# Nanobody design against the flagellar protein FliS

A helical glutamate that hydrogen-bonded to the starting nanobody's CDR3 backbone marked this site on FliS, a flagellar biosynthesis protein from Rhodobacterales. All structures and binding effects here were computed rather than measured.

Target: MRDKPMNELSPQMIYKRTQATAVPELNDVHDLIYVTLKELHRSLAVLNEKPTFGSDVHNNHSSRALTALYVLQVSLDFDRGGEIATNLFKLYEYCRSQLVGLSTRDESADISTSLTIITELLDAWKRIK

Starting nanobody: QVQLQESGGGLVQAGGSLRLSCAASGRSISELSVAWFRQTPGKEREFVAAIFRVLGLTLYADSVKGRLTISRGNAKNTVSLQMNVLKPDDTAVYYCAASRRLLLRDYDYWGQGTQVTVSS

The two are predicted to dock like this:
């Protein structure tokens, strides 16, 4: 039994429309968010393998993950997305806090949960296109 | 295997309150995202409220915001739906559903339902 409000969230309802982009293949909100989620997912997957702290791999993927999270958070449309947009903001904030913890060598930082969150979001997004 | 059992339904006057409970067995409720749905005869099942496994985030249907509160009771292994200021339109069979995913996408487990009847 599948009920639609939880599993059919549309990017166009949750994220702000972007009307001016220099790259035509990223011309709608679905493609922009999808690419950003893919980049975030890849960087979290790399970081979950625990690259050496301070290495180019660690620093590069930490920076890319934080940038992707920033884009996802500023793209949220709270008026149209309502509580779903608020929940997504909180999920992205959680991911950001864990990345910051990793960068400051906080032993409680947990990248694996962040990776699972983004994996589930990305999986849901593939089905919308 | 997870088993879900709803309880707490019944007859209540408009403006009254009820507290529904969804008891889980087979797995800790802390490992589950849980949602409540309701259905009146001849209509599609309608989402009411959810509490997600991740961060305890909640989500409510617009029709129930401000009147219903979903919460998790880990000690009793239950999820509760506190229903206030009930209206005749709230009359339905209420079902709890659960998923092991962090964010609810598909509900793998369903309860049998509990009837809520709100009289004028």
């Amino acid at each position: 039994m599948r009920d639609k409000p939880m599993n059919e969230l549309s990017p166009q309802m949750i994220y702000k429309r972007t009307q001016a982009t220099a790259v035509p293949e990223l011309n709608d909100v679905h493609d922009l968010i999808y690419v950003t989620l893919k980049e975030l997912h890849r960087s979290l997957a790399v970081l979950n393998e625990k690259p050496t702290f301070g290495s180019d791999v660690h620093n590069n993927h930490s920076s890319r993950a934080l940038t992707a999270l920033y884009v996802l958070q500023v793209s949220l449309d709270f008026d149209r997305g309502g509580e779903i947009a608020t929940n997504l903001f909180k999920l992205y904030e959680y991911c950001r806090s864990q990345l910051v913890g990793l960068s400051t060598r906080d032993e409680s930082a947990d990248i694996s949960t962040s990776l699972t969150i983004i994996t589930e979001l990305l999986d849901a997004w593939k089905r919308i296109k | 295997q997870v088993q879900l059992q709803e309880s707490g339904g019944g007859l209540v006057q408009a403006g009254g309150s009820l507290r529904l409970s969804c008891a889980a067995s087979g797995r800790s409720i802390s490992e589950l995202s849980v949602a409540w749905f309701r259905q009146t005869p001849g209509k599609e099942r309608e989402f009411v409220a959810a509490i997600f496994r991740v961060l305890g985030l909640t989500l409510y249907a617009d029709s129930v915001k401000g009147r219903l509160t979903i919460s998790r009771g880990n000690a009793k292994n239950t999820v509760s739906l506190q229903m206030n200021v009930l209206k005749p339109d709230d009359t339905a069979v209420y079902y709890c559903a659960a998923s092991r995913r962090l964010l609810l996408r598909d509900y793998d487990y369903w309860g049998q339902g509990t009837q809520v009847t709100v009289s004028s």

Numbering is sequential along each chain, not by antibody convention. Every mutation was made in the nanobody, on the best design so far, called the parent.

## 1. F52I and L55F

In CDR2, Phe52 lay against target Met6, and Leu55 against target Tyr94. The pair was predicted to diminish binding greatly. No reliable complex emerged, so neither mutation could be singled out.

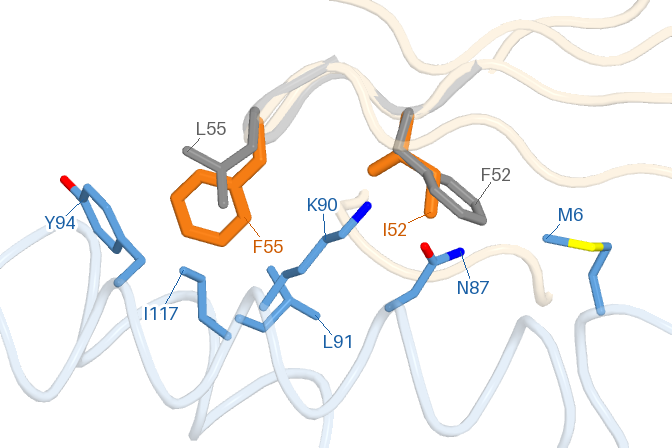
F52I and L55F laid onto the parent's pose, with old side chains gray, new ones orange, and target residues such as Met6 and Tyr94 blue. Here and below, any dashes link polar atoms that lie close in one sampled model; some don't hold up in repeat predictions, and the text doesn't count them.

## 2. L103W and Y107V

In CDR3, Leu103 contacted target Leu91 and Leu121 and hydrogen-bonded through its backbone to target Glu120, while Tyr107 grazed target Met6. The design was computed to be highly unfavorable. Its placement was uncertain, but tryptophan may have been too large beside the target's leucines.

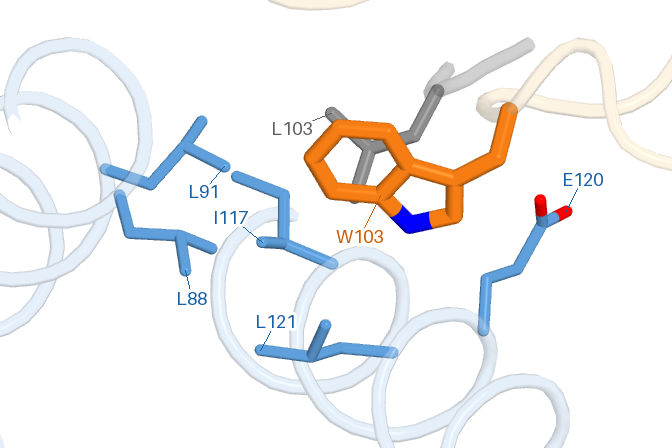
L103W near target Leu91, Glu120 and Leu121.

## 3. F52V and L55I

Phe52 and Leu55, which met target Met6 and Tyr94 respectively, became β-branched residues. This was expected to reduce affinity sharply. No dependable pose resulted. As in design 1, losing the ring at 52 may have contributed.

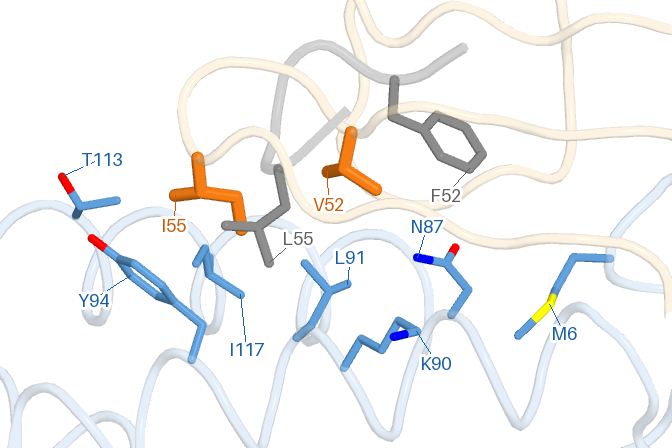
F52V and L55I near target Met6, Leu91 and Tyr94.

## 4. L59Y and D106Y

CDR2's Leu59 touched target Met6, Glu83 and Ile84, and CDR3's Asp106 formed a salt bridge with target Arg2. The tyrosines were predicted to be very harmful. The binding mode was unresolved, leaving crowding and the lost charge as possible causes.

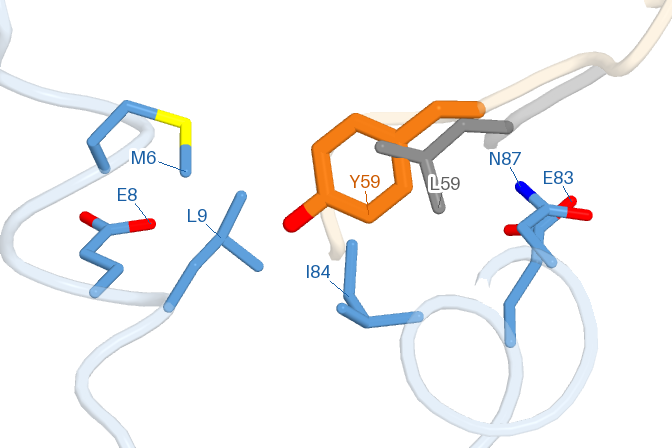
L59Y near target Met6, Glu83 and Ile84.

## 5. S99T and R105F

In CDR3, Ser99 had no stable contact, while Arg105 touched target Asn7, Ala124 and the similarly charged Arg127. The change was predicted to be harmless but no improvement, and was not kept. Phe105 met target Met6, Glu120 and Ala124, Thr99 stayed unengaged, and Leu59 lost target Met6. Gains and losses may have canceled.

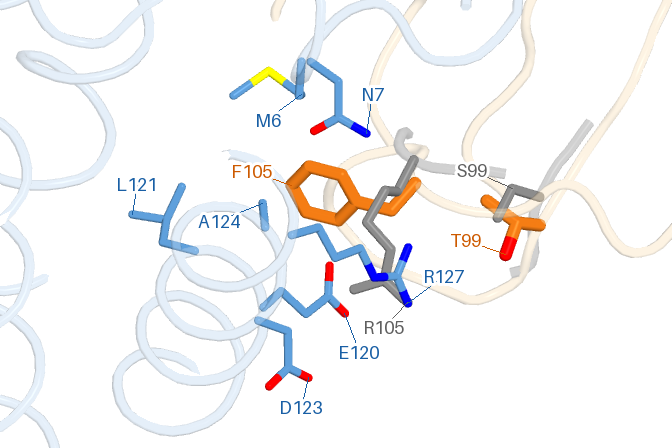
S99T and R105F with target Met6, Glu120 and Ala124.

## 6. R53Q and L104G

CDR2's Arg53 had no lasting contact, and CDR3's Leu104 brushed target Met6 and Asn7. The pair was predicted to boost binding, and this design became the parent. Neither new residue engaged FliS steadily, but binder Arg101 gained a salt bridge with target Asp123. The benefit may have been indirect, through loop freedom or reduced positive charge.

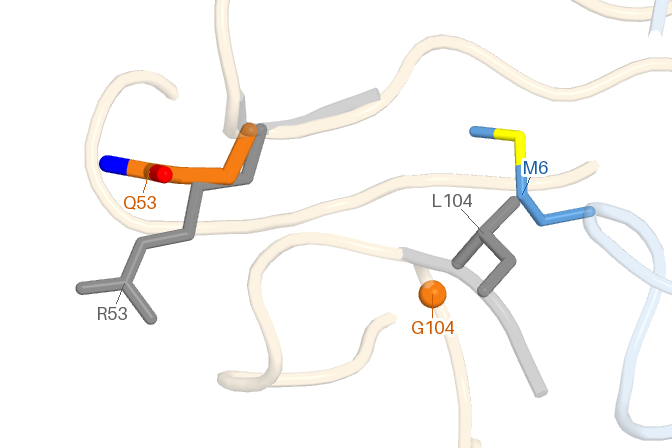
R53Q and L104G with target Met6.

## 7. L103V and R105K

Leu103 contacted target Leu91, Glu120 and Leu121, and Arg105 lay against target Ala124 and Arg127. These mutations were expected to hurt badly. No trustworthy complex was found. Valine may have been too short to reach the target's leucines.

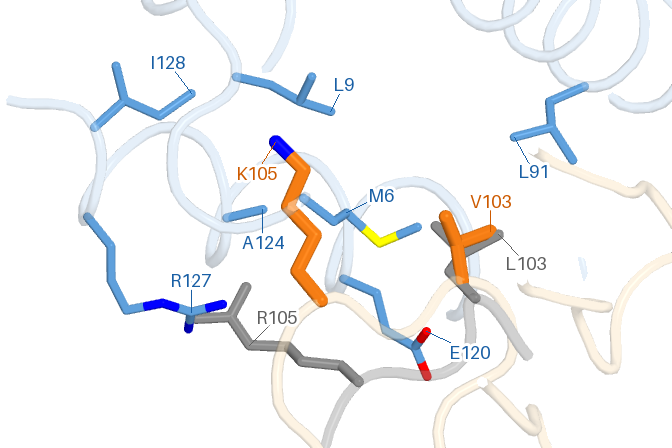
L103V and R105K near target Leu91, Glu120 and Arg127.

## 8. L102P and R105N

CDR3's Leu102 touched target Thr116 and made a backbone hydrogen bond to target Glu120; Arg105 adjoined target Ala124 and Arg127. The result was computed to be strongly unfavorable. Pro102 touched the glutamate, but both it and Leu103 lacked their former hydrogen bonds, plausibly because proline has no backbone NH and constrains the loop. Asn105 made only glancing contacts, and a new salt bridge from binder Asp106 to target Lys4 did not compensate.

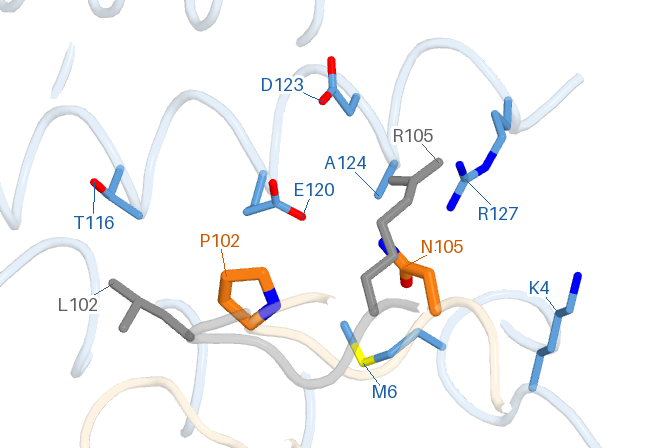
L102P and R105N near target Thr116, Glu120 and Arg127.

## 9. G104R and R105I

Gly104 had no regular partner, while Arg105 met target Ala124 and Arg127. The pair was predicted to diminish binding severely. Arg104 sat near target Arg127, Ile105 skimmed target Lys4, and binder Arg101 lost its salt bridge. Repulsion and reduced flexibility may have unsettled the loop.

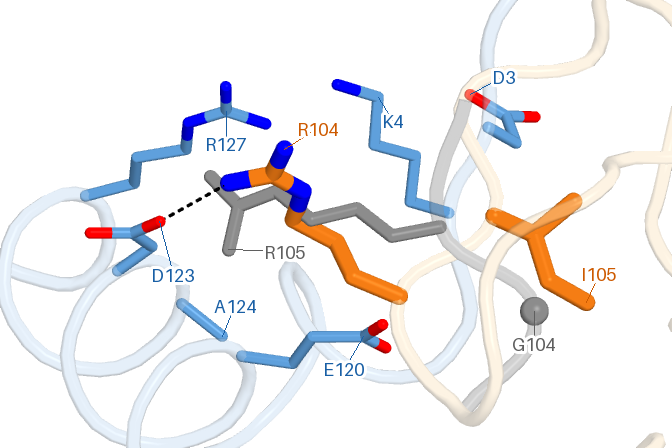
G104R and R105I near target Lys4, Asp123 and Arg127.

## 10. L59F and L102G

Leu59 rested on target Glu83, and Leu102 engaged target Thr116 and Glu120. Replacing both was predicted to be very harmful. The nanobody could not be placed reliably, perhaps because of added bulk at 59 or lost packing at 102.

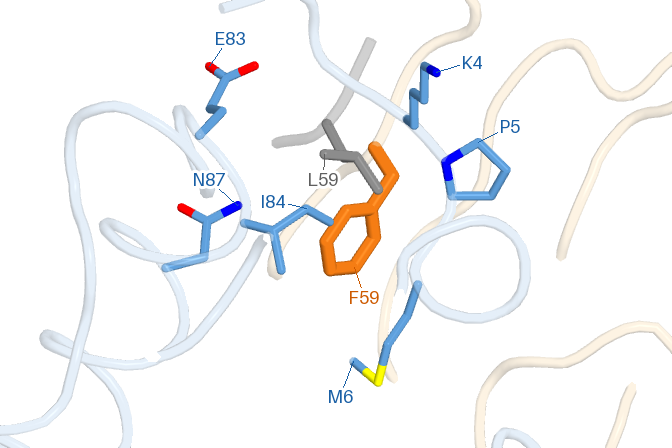
L59F near target Pro5, Glu83 and Ile84.

## 11. L57I and L59S

In CDR2, Leu57 lay across target Asn87, Lys90 and Leu91, with Leu59 against target Glu83. The mutations were expected to reduce affinity greatly. No clear pose emerged, suggesting that this helix face suited leucine's shape at one or both positions.

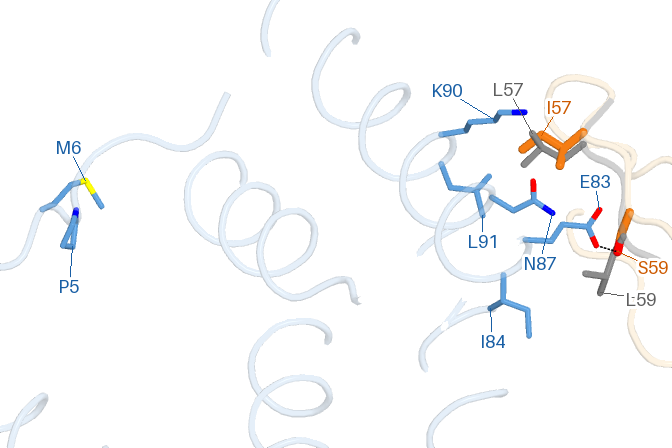
L57I and L59S near target Glu83, Asn87, Lys90 and Leu91.

## 12. L102A and Y107W

Leu102 engaged target Thr116 and Glu120, whereas Tyr107 had no persistent contact. The pair was expected to hurt, though less than the earlier pairs involving 102. Ala102 kept the backbone hydrogen bond but lost target Thr116. That loss may have outweighed new contacts, including Trp107 with target Asp3 and a salt bridge from binder Arg105 to target Asp123.

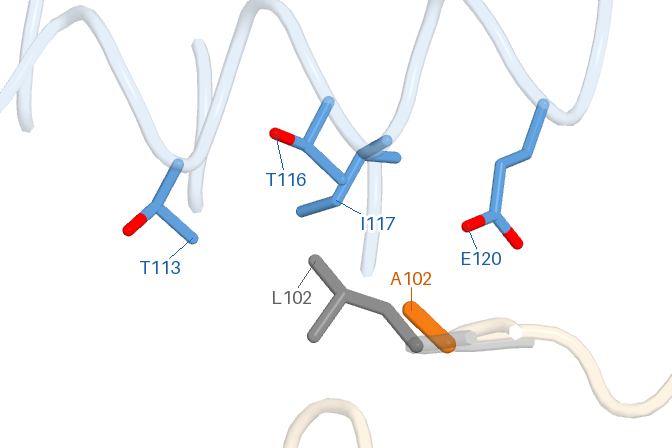
L102A near target Thr116 and Glu120.

## 13. F52W and R101Y

Phe52 touched target Met6, while CDR3's Arg101 touched target Glu120 and paired with target Asp123. This design was computed to be favorable and became the parent. Trp52 added contacts with target Asn87 and Leu91, and framework Lys65 reached target Glu83. Tyr101 kept the Glu120 contact without the salt bridge. The larger ring at 52 offered a plausible explanation, though it was not tested alone.

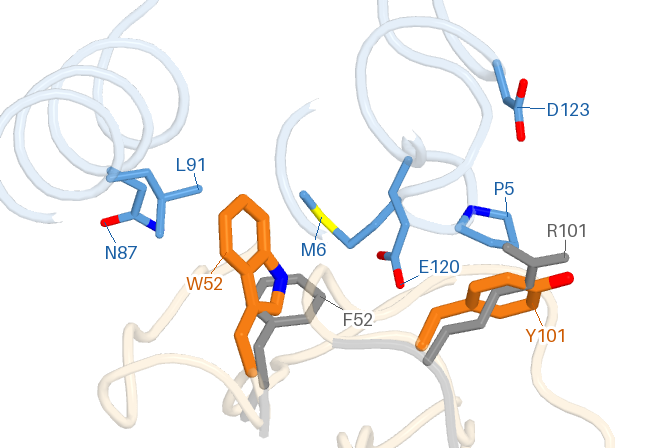
F52W and R101Y near target Met6, Asn87, Leu91 and Glu120.

## 14. L59F and L103A

Leu59 contacted target Glu83 and Ile84, and Leu103 contacted target Glu120 and Leu121. The change was predicted to diminish binding steeply. The complex was again uncertain, consistent with a poorly fitting ring at 59, lost hydrophobic contact at 103, or both.

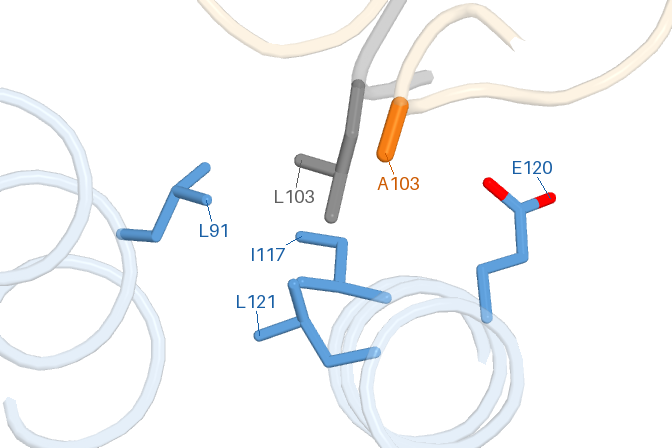
L103A near target Leu91, Ile117 and Leu121.

## 15. G104I and R105S

Gly104 grazed target Met6, and Arg105 hydrogen-bonded to the backbone of target Glu120 while lying near target Arg127. The pair was computed to be highly unfavorable. The nanobody shifted, Ile104 found no stable partner, Ser105 brushed target Asn7, and Leu103 lost its packing against target Glu120. A bulky residue at 104 may have distorted the loop.

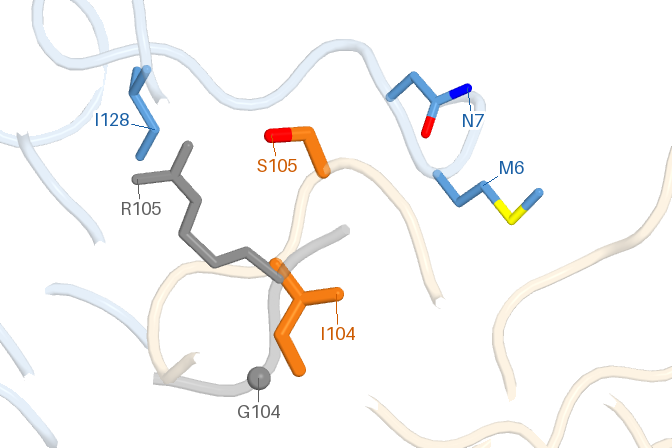
G104I and R105S near target Met6, Asn7 and Ile128, with the parent laid onto the new pose.

## 16. T58S and D106H

CDR2's Thr58 made a backbone hydrogen bond to target Asn87, and Asp106 now paired with target Arg127. The design was computed to be about neutral, so the parent stayed. Ser58 kept the bond, as a main-chain contact would allow. His106 lost the salt bridge and only skimmed target Asp123, perhaps offset by Leu55 reaching target Leu91.

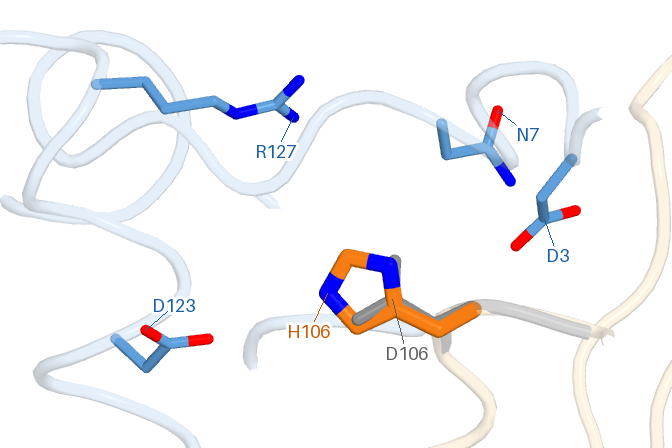
D106H near target Asp123 and Arg127.

## 17. Y101R and R105G

Tyr101 lay against target Glu120, and Arg105 bonded to that residue's backbone, close to target Arg127. The mutations were expected to enhance affinity and were kept. Arg101 retained the Glu120 contact but itself sat near target Arg127, while Gly105 had no consistent partner. These contacts did not explain the gain, though a second glycine may have relaxed the loop.

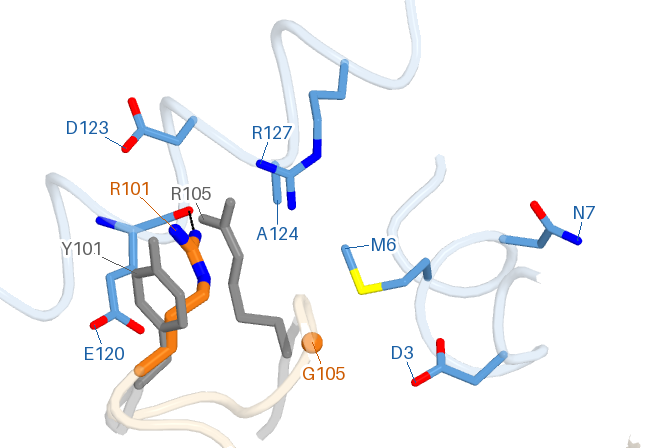
Y101R and R105G near target Glu120, Asp123 and Arg127.

## The resulting design and what FliS favored

Design 17 was the best overall and was predicted to bind far better than the start. It carried F52W, R53Q, L104G and R105G, with position 101 back at arginine.

Final nanobody: QVQLQESGGGLVQAGGSLRLSCAASGRSISELSVAWFRQTPGKEREFVAAIWQVLGLTLYADSVKGRLTISRGNAKNTVSLQMNVLKPDDTAVYYCAASRRLLGGDYDYWGQGTQVTVSS

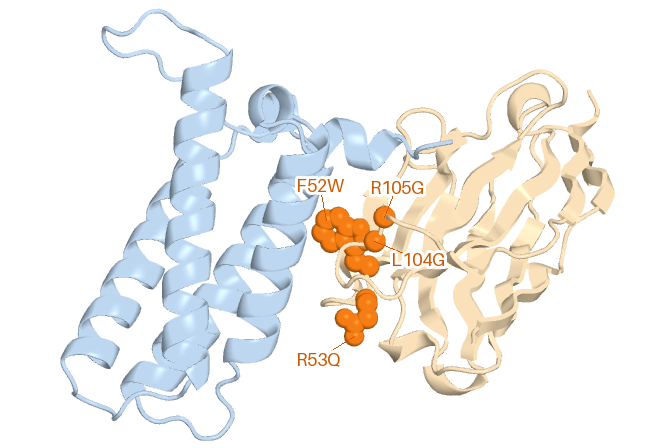
The final complex, with FliS pale blue, the nanobody pale orange, and side chains that differ from the start as orange spheres.

The predictions favored a hydrophobic CDR2: a large aromatic at 52 against target Asn87 and Leu91, Val54 against target Leu91 and Ile117, and leucines at 55, 57 and 59 along the target helix spanning Glu83 to Tyr94. The backbones of binder Thr58 and Tyr60 hydrogen-bonded to that helix.

In CDR3, they favored leucines at 102 and 103, holding target Glu120 through the backbone while covering target Thr116, Leu91 and Leu121, followed by glycines at 104 and 105. Binder Lys65 and Asp106 formed salt bridges with target Glu83 and Arg127, although the latter bridge appeared dispensable.

Because mutations came in pairs, these preferences remained inferences. The predictions argued against aliphatic replacements at 52, aromatics at 59, proline or small residues at 102, resizing Leu103, and bulky side chains at 104.